The surface that the binder covered on its target, an alpha/beta hydrolase from Bacillales, combined a largely hydrophobic helix with neighbouring loops bearing prolines, serines, histidines and phenylalanines. The binder was a helical minibinder of 90 residues.

Target sequence: MIVEDTPPPFPDKPIEIPSSPVAPLPFDWQVVTAMIKQLNEPNPDWWQNLPNINMPTLIIGGGSSHIPQNKLLEVSKLIPNCELVTIGDAGHFVHETHLPEFLAAVERFLDS

Starting binder sequence: SKKGMLTFGKDLLPVLVEIAKENDPRRVLYLAMPVFEVVVNAVGNRDLLKLFDKIERKFFEAGDDPEALRETLEELAEEYKKIADKIINQ

The two are predicted to dock like this:
Amino acid sequence: MIVEDTPPPFPDKPIEIPSSPVAPLPFDWQVVTAMIKQLNEPNPDWWQNLPNINMPTLIIGGGSSHIPQNKLLEVSKLIPNCELVTIGDAGHFVHETHLPEFLAAVERFLDS
Amino acid sequence: SKKGMLTFGKDLLPVLVEIAKENDPRRVLYLAMPVFEVVVNAVGNRDLLKLFDKIERKFFEAGDDPEALRETLEELAEEYKKIADKIINQ
């Protein structure tokens, strides 16, 4: 299994949900409130099931990504057979900006 | 649709800018990024990808500076609108 720069959702400082929008919207306000609720209280099952992933796993992180790289490290420690490779100057779309480094990591993983 | 996703982003991002005035701008910007990622992947436009990379760099460089994070989210909303309008009006 190969994962690019994506941890399961995790809780952090909650966003306060406004009771109503400041202006009329062309979509239901509950779209916004649902997004915030999911961000504030993500399903914990994703994290709880990581130890049950028994297939070999490679996680490739971008060292300059907005994704917290410490969360990718936590995932790699919870998955029994997992390797984490961080490409130091890459952002979130590692394969778009650093394709040679991305492919080299994948090839090493597949050969192991 | 591509036009529907672009329009949703144009309407959502200003709402997130307002929410960031009263909340942790880091969490609000972190909420915005996966929505923007979905649009980038679905539309496949190079200007949107370049904007994503620019905003991500600014997000990374801002650290815990709330003013810099709010400015980054405001820039995302403004530049996204310009690119989205250009694509929609092709």
């Amino acid at each position: 299994m190969i994962v690019e720069d994506t941890p399961p959702p995790f809780p952090d400082k909650p966003i306060e949900i406004p009771s109503s929008p400041v202006a009329p919207l062309p979509f239901d306000w509950q779209v916004v409130t649902a997004m915030i609720k999911q961000l504030n209280e993500p399903n914990p099952d994703w994290w709880q099931n990581l130890p049950n992933i028994n297939m070999p796993t490679l996680i490739i992180g971008g060292g300059s990504s907005h994704i917290p790289q410490n969360k990718l490290l936590e995932v790699s420690k919870l998955i029994p057979n997992c390797e984490l490779v961080t490409i130091g100057d890459a952002g979130h779309f590692v394969h778009e900006t650093h394709l040679p480094e991305f492919l080299a990591a994948v090839e090493r993983f597949l050969d192991s | 649709s591509k036009k529907g996703m672009l329009t949703f982003g144009k309407d959502l991002l200003p709402v997130l800018v307002e929410i960031a005035k009263e909340n942790d701008p880091r969490r609000v910007l972190y909420l915005a990024m996966p929505v923007f990622e979905v649009v980038v992947n679905a539309v496949g436009n190079r200007d949107l990808l370049k904007l994503f990379d620019k905003i991500e760099r600014k997000f990374f460089e801002a650290g815990d500076d709330p003013e810099a994070l709010r400015e980054t989210l405001e820039e995302l909303a403004e530049e996204y609108k310009k690119i989205a309008d250009k694509i929609i009006n092709q």

Every structure and outcome described here came from prediction, and no affinity was measured.

The binder's first helix lay against target residues including F27, V31 and M35. Its second ran from target I15 and L39 across to H66, H92 and F93, and its third faced the loops around those histidines. Each trial altered the incumbent, meaning the best design so far, and every substitution was in the binder.

Trial 1 made F8->W in the first helix, where the phenylalanine had rested on target F27 and V31. The variant's predicted affinity sank below the incumbent's. The tryptophan kept F27 but lost V31, suggesting that the larger ring fitted this patch less well.

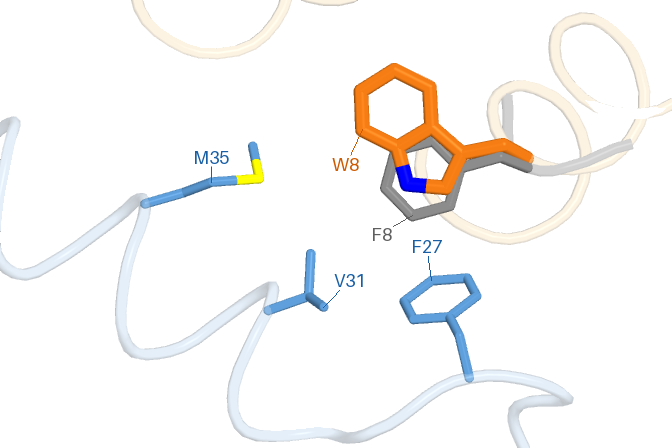
F8->W beside target F27, V31 and M35, with the old side chain in gray, the new one in orange and target residues in blue. Here and below, any dashes link polar atoms that lie close in one sampled model; some don't hold up in repeat predictions, and the text doesn't count them.

Trial 2 made E56->I in the third helix. The glutamate had hydrogen-bonded to target S65 and H66 and to the backbone of H66 and H92, while also touching G91. With this substitution, affinity was predicted to decrease sharply. The variant could not be placed reliably on the target, plausibly because a hydrocarbon side chain could not replace those hydrogen bonds.

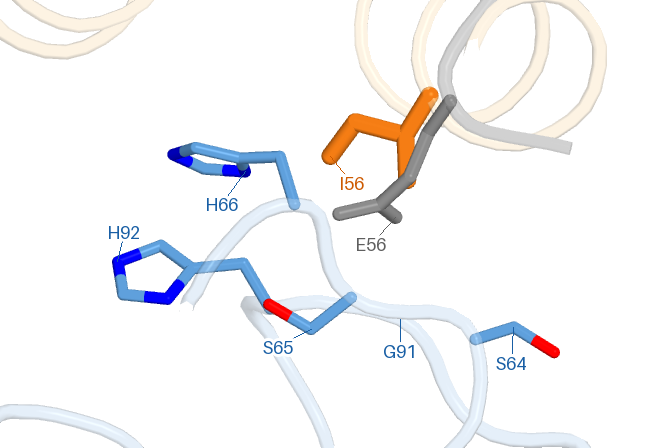
E56->I among target S64, S65, H66, G91 and H92.

Trial 3 paired E18->P in the first helix with L31->Y in the second. E18 had only grazed target V22, whereas L31 had sat against M35 and L39. With both included, the binder was expected to underperform the incumbent by a wide margin. No dependable binding arrangement emerged. Proline may have distorted the helix, or tyrosine may have crowded the leucine's site, but the two effects were not separated.

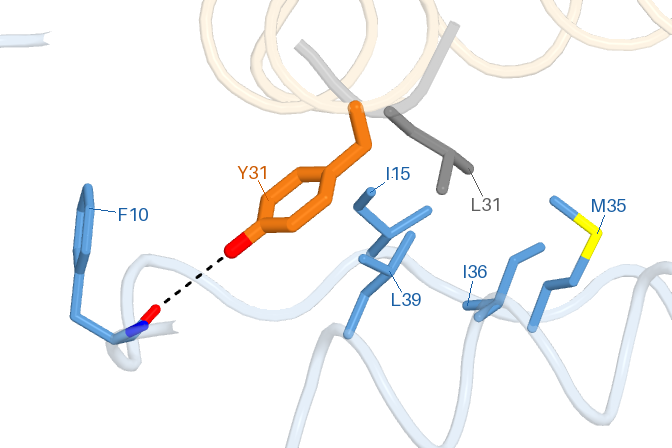
L31->Y near target I15, M35, I36 and L39.

Trial 4 combined N23->K and F52->L. N23, in a binder loop, had touched target I15 and E16 and hydrogen-bonded to the E16 backbone. F52, in the third helix, had met target H66, H92 and F93. The binder bearing both was predicted to stick far worse than the incumbent, and its position was uncertain. Losing either the hydrogen bond or the aromatic ring could have been responsible.

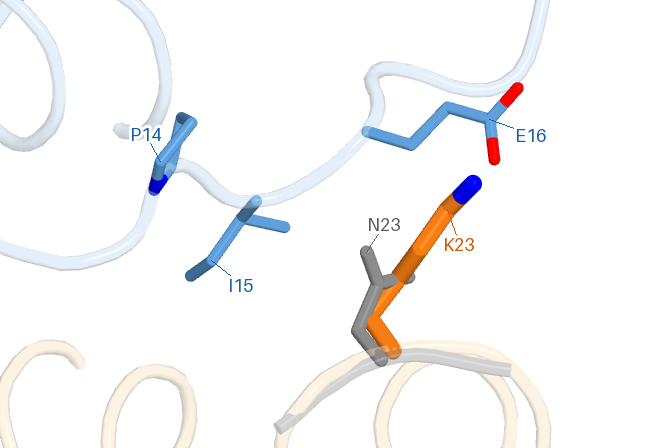
N23->K near target P14, I15 and E16, with the variant laid onto the earlier design's pose.

Trial 5 made F52->S alone, removing the ring that lay against target H66, H92 and F93. Modelled binding was far worse than the incumbent's. There was no trustworthy complex to inspect, but a small, polar serine probably left this aromatic cluster poorly covered.

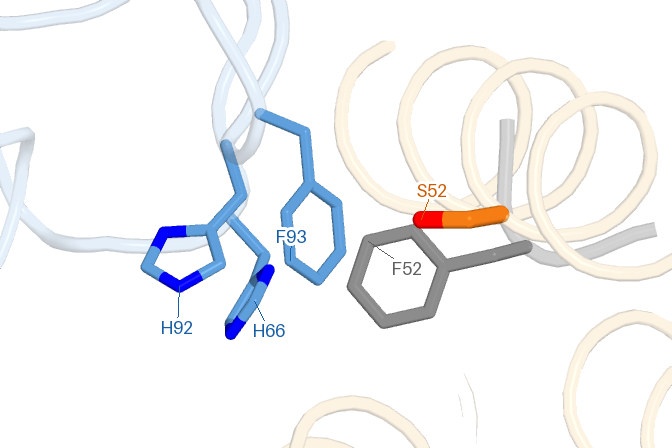
F52->S beside target H66, H92 and F93.

Trial 6 made Y30->F and V40->A in the second helix. Y30 had contacted target F10, H66, I67 and P68, and V40 had contacted F93. Where these substitutions were made, computed affinity slipped. F30 kept the tyrosine's partners, but A40 no longer reached the target. Binder L49 also lost F93, and binder F52 lost H66. Thinner packing around F93 was a likely cause, although the missing hydroxyl could also have mattered.

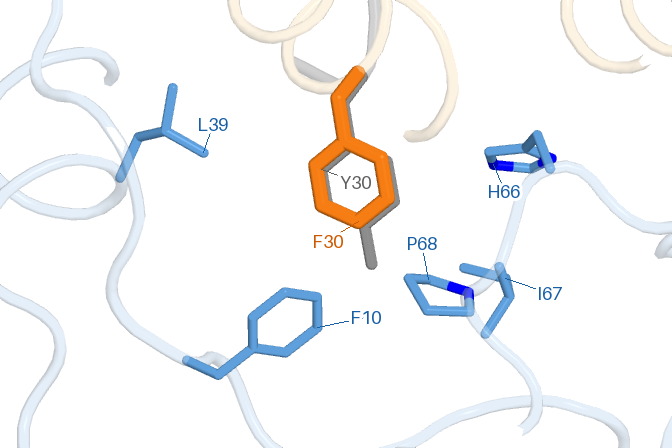
Y30->F among target F10, L39, H66, I67 and P68.

Trial 7 made F8->L and F59->L. F8 had lain on target F27 and V31, and F59, in the third helix, on H66. The variant's predicted affinity fell below the incumbent's. L8 made no lasting contact, and L59 only brushed H66. Leucine apparently lacked the reach of phenylalanine, though the cost could not be assigned to either site.

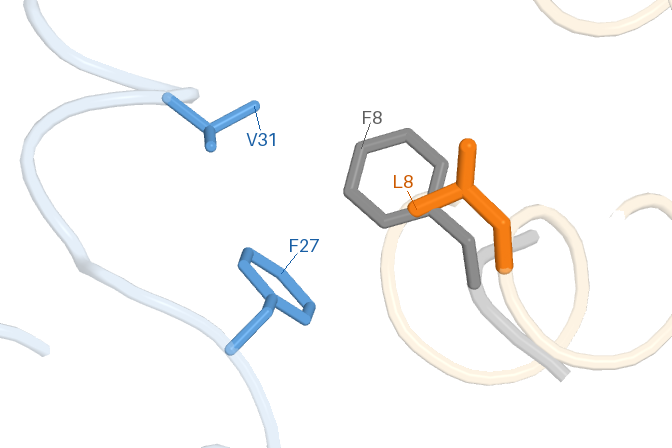
F8->L beside target F27 and V31.

Trial 8 made M33->Q in the second helix, where the methionine had leaned on target H66. Affinity was predicted to stay about the same, and the starting design remained the incumbent. The glutamine hydrogen-bonded to H66 and H92, but among other shifts, binder L12 lost target F27 and M35. Lost packing, or the cost of taking an amide out of water, may have offset the new bonds.

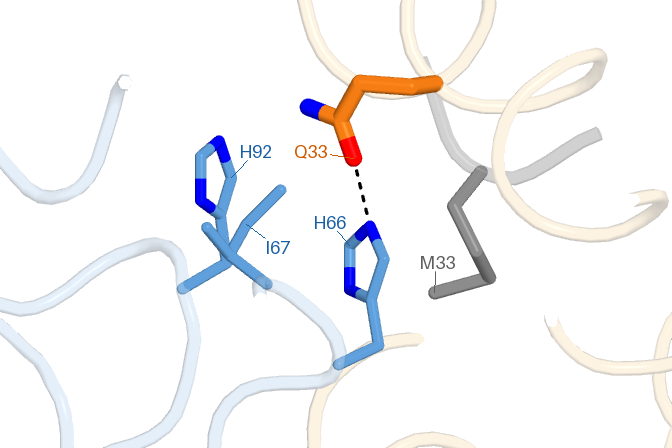
M33->Q near target H66, I67 and H92.

Trial 9 made E56->L, replacing the glutamate that bonded to target S65, H66 and H92. With leucine there, the binder was expected to fall far short of the incumbent. As with isoleucine, no reliable placement was found, which suggested that hydrophobic bulk could not stand in for the carboxylate.

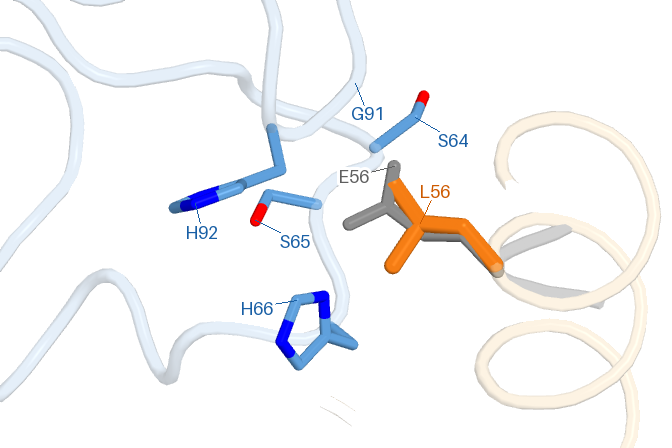
E56->L near target S65, H66 and H92, with the variant laid onto the earlier design's pose.

Trial 10 combined D11->G and F52->Y. D11, in the first helix, had touched target P26 and F27, and F52 had touched H66, H92 and F93. The binder bearing both was predicted to stick better than the incumbent and took its place. G11 only skimmed target L25, P26 and F27, while binder T7 gained contact with P26. Y52 kept H92 and F93 but lost H66. Removing a charge beside hydrophobic residues may have helped, but this trial isolated neither substitution.

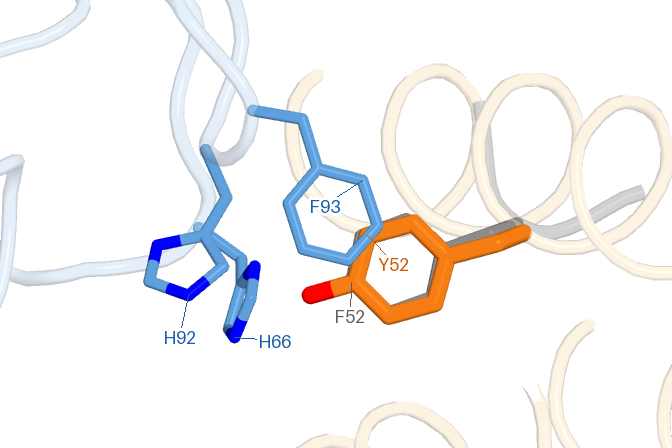
F52->Y beside target H66, H92 and F93.

Trial 11 made R27->L and L49->D. From the second helix, R27 had hydrogen-bonded to the backbone of target F10 and L39 and lain along D12 and I15. L49, in the third, had touched target F93. Modelled binding was far worse than the incumbent's, and no convincing complex formed. Leucine could not supply the arginine's hydrogen bonds, and aspartate put a charge where a hydrophobic contact had been. Either might explain the loss.

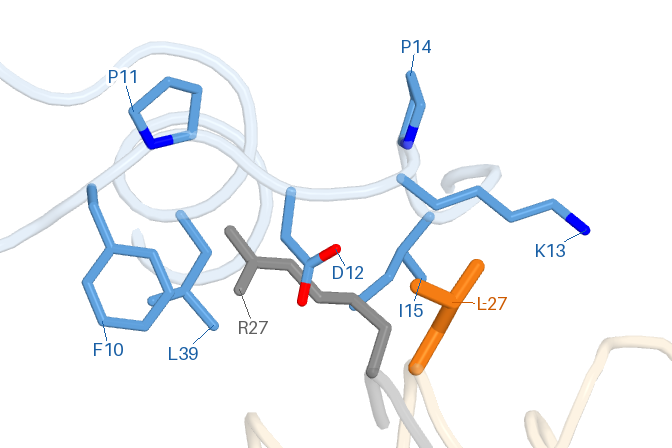
R27->L among target F10, D12, I15 and L39.

Trial 12 made E56->D, shortening the side chain that bonded to target S65, H66 and H92. Here computed affinity climbed steeply, and the variant became the incumbent. The aspartate kept the hydrogen bonds to H66 and to the H66 and H92 backbone, though it now only touched S65. Binder R57 gained hydrogen bonds to target S64 and the D89 backbone, and binder F60 reached S65. The shorter acid probably let the third helix settle closer while preserving its polar anchor.

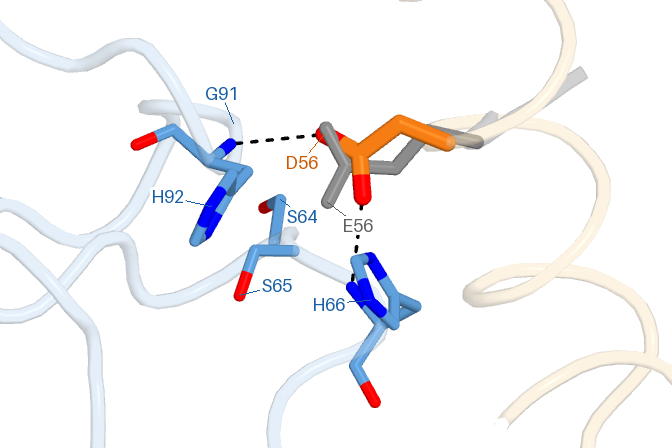
E56->D among target S64, S65, H66, G91 and H92.

Trial 13 made Y52->F, removing the hydroxyl from the ring that lay on target H92 and F93. Predicted affinity stayed roughly level with the incumbent's, so tyrosine was retained. Phenylalanine made the same contacts, implying that the hydroxyl added little. This pointed to D11->G as the source of the gain in trial 10, although position 56 had changed since then.

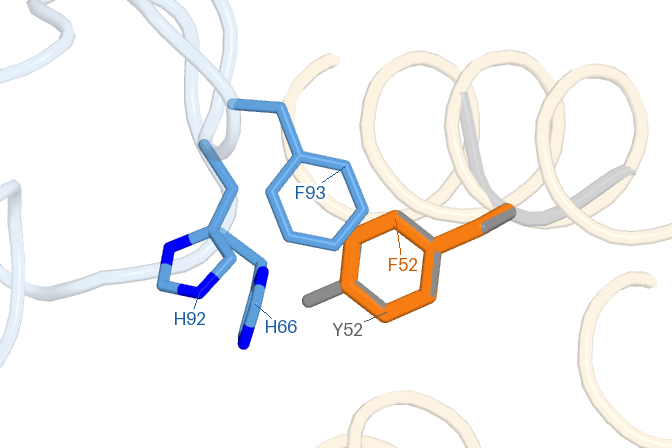
Y52->F beside target H66, H92 and F93.

Trial 14 made V15->R in the first helix, where the valine had nestled against target L25 and W29. With this substitution, affinity was predicted to decrease. The arginine kept W29 and reached P21 but lost L25, and binder L12 lost target M35. A long, charged side chain seemed less suited to this hydrophobic patch.

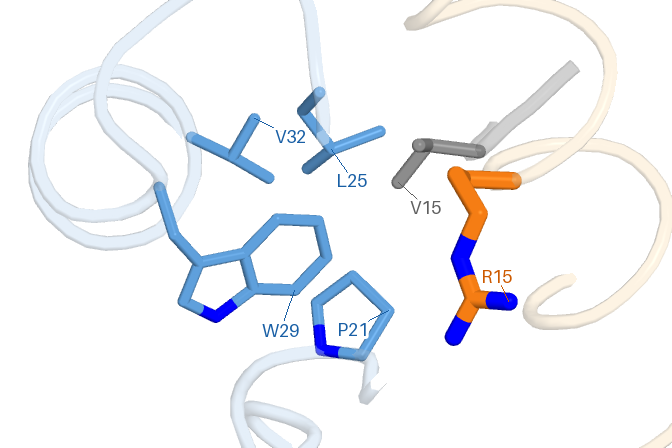
V15->R near target P21, L25, W29 and V32.

Trial 15 made A68->K in the fourth helix, where the alanine had no persistent contact with the target. The variant was expected to track the incumbent closely and was not adopted. Lysine made no lasting contact either, which probably explained the lack of effect.

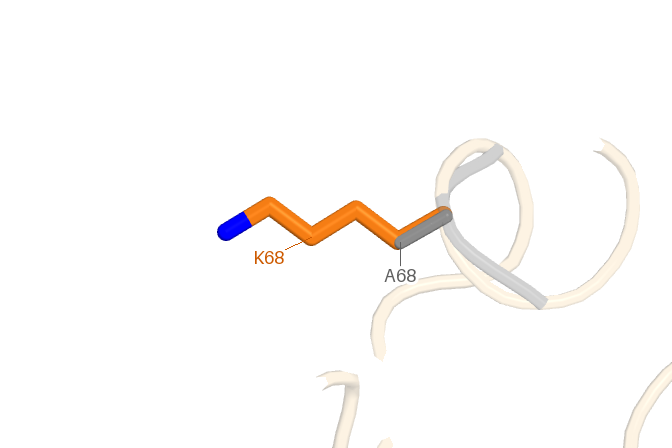
A68->K, with no target residue close enough to be drawn.

Trial 16 made M33->Y, replacing the methionine that rested on target H66. The binder bearing it was predicted to stick far worse than the incumbent. Tyrosine still touched H66, but nearby contacts shifted: binder R27 traded its backbone bond with target F10 for one with K13, binder Y30 lost F10, and binder V28 lost I15. The rigid ring may have displaced the second helix, though similar shifts accompanied milder losses, so the contacts did not fully explain this one.

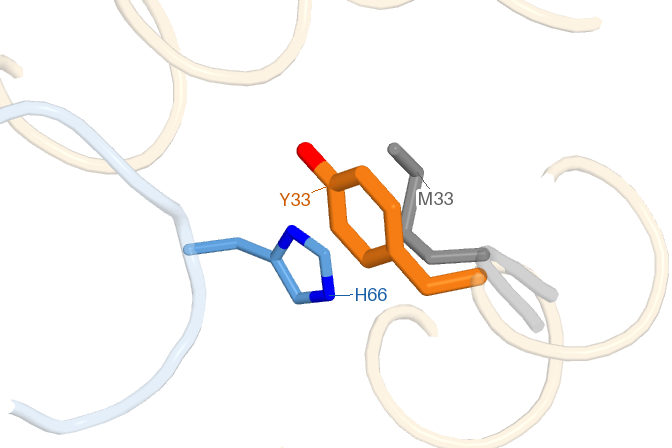
M33->Y beside target H66.

The best design overall came from trial 12 and carried D11->G, F52->Y and E56->D. It was predicted to bind far better than the starting design, with a confidently modelled interface.

Final binder sequence: SKKGMLTFGKGLLPVLVEIAKENDPRRVLYLAMPVFEVVVNAVGNRDLLKLYDKIDRKFFEAGDDPEALRETLEELAEEYKKIADKIINQ

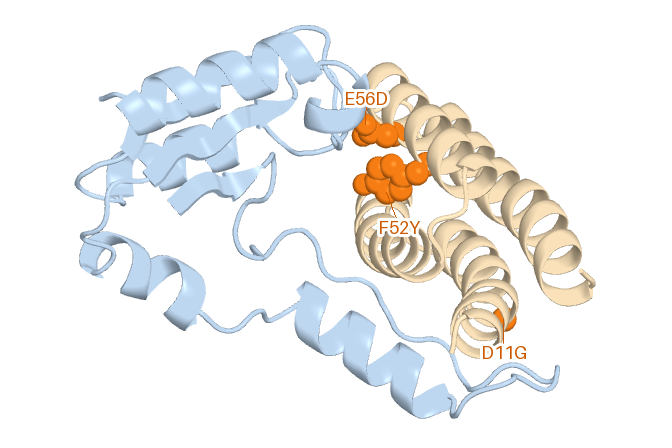
The whole final complex, with the target in pale blue, the binder in pale orange and the side chains that differ from the start as orange spheres.

Against this target, the predictions favored a short acid at binder position 56, bonding to target H66 and H92, with binder R57 and F60 engaging the loops alongside. They favored phenylalanine or tyrosine at 52 against target H92 and F93, phenylalanine at 8 against F27 and V31, compact valine at 15 against L25 and W29, and probably glycine at 11. Position 33 accepted flexible methionine or glutamine. Binder N23, R27, Y30, L31, V40, L49 and F59 seemed worth keeping, though each was changed only as part of a pair. The choices to avoid, by these predictions, were a hydrophobic residue at 56, serine at 52, tyrosine at 33, tryptophan at 8 and arginine at 15.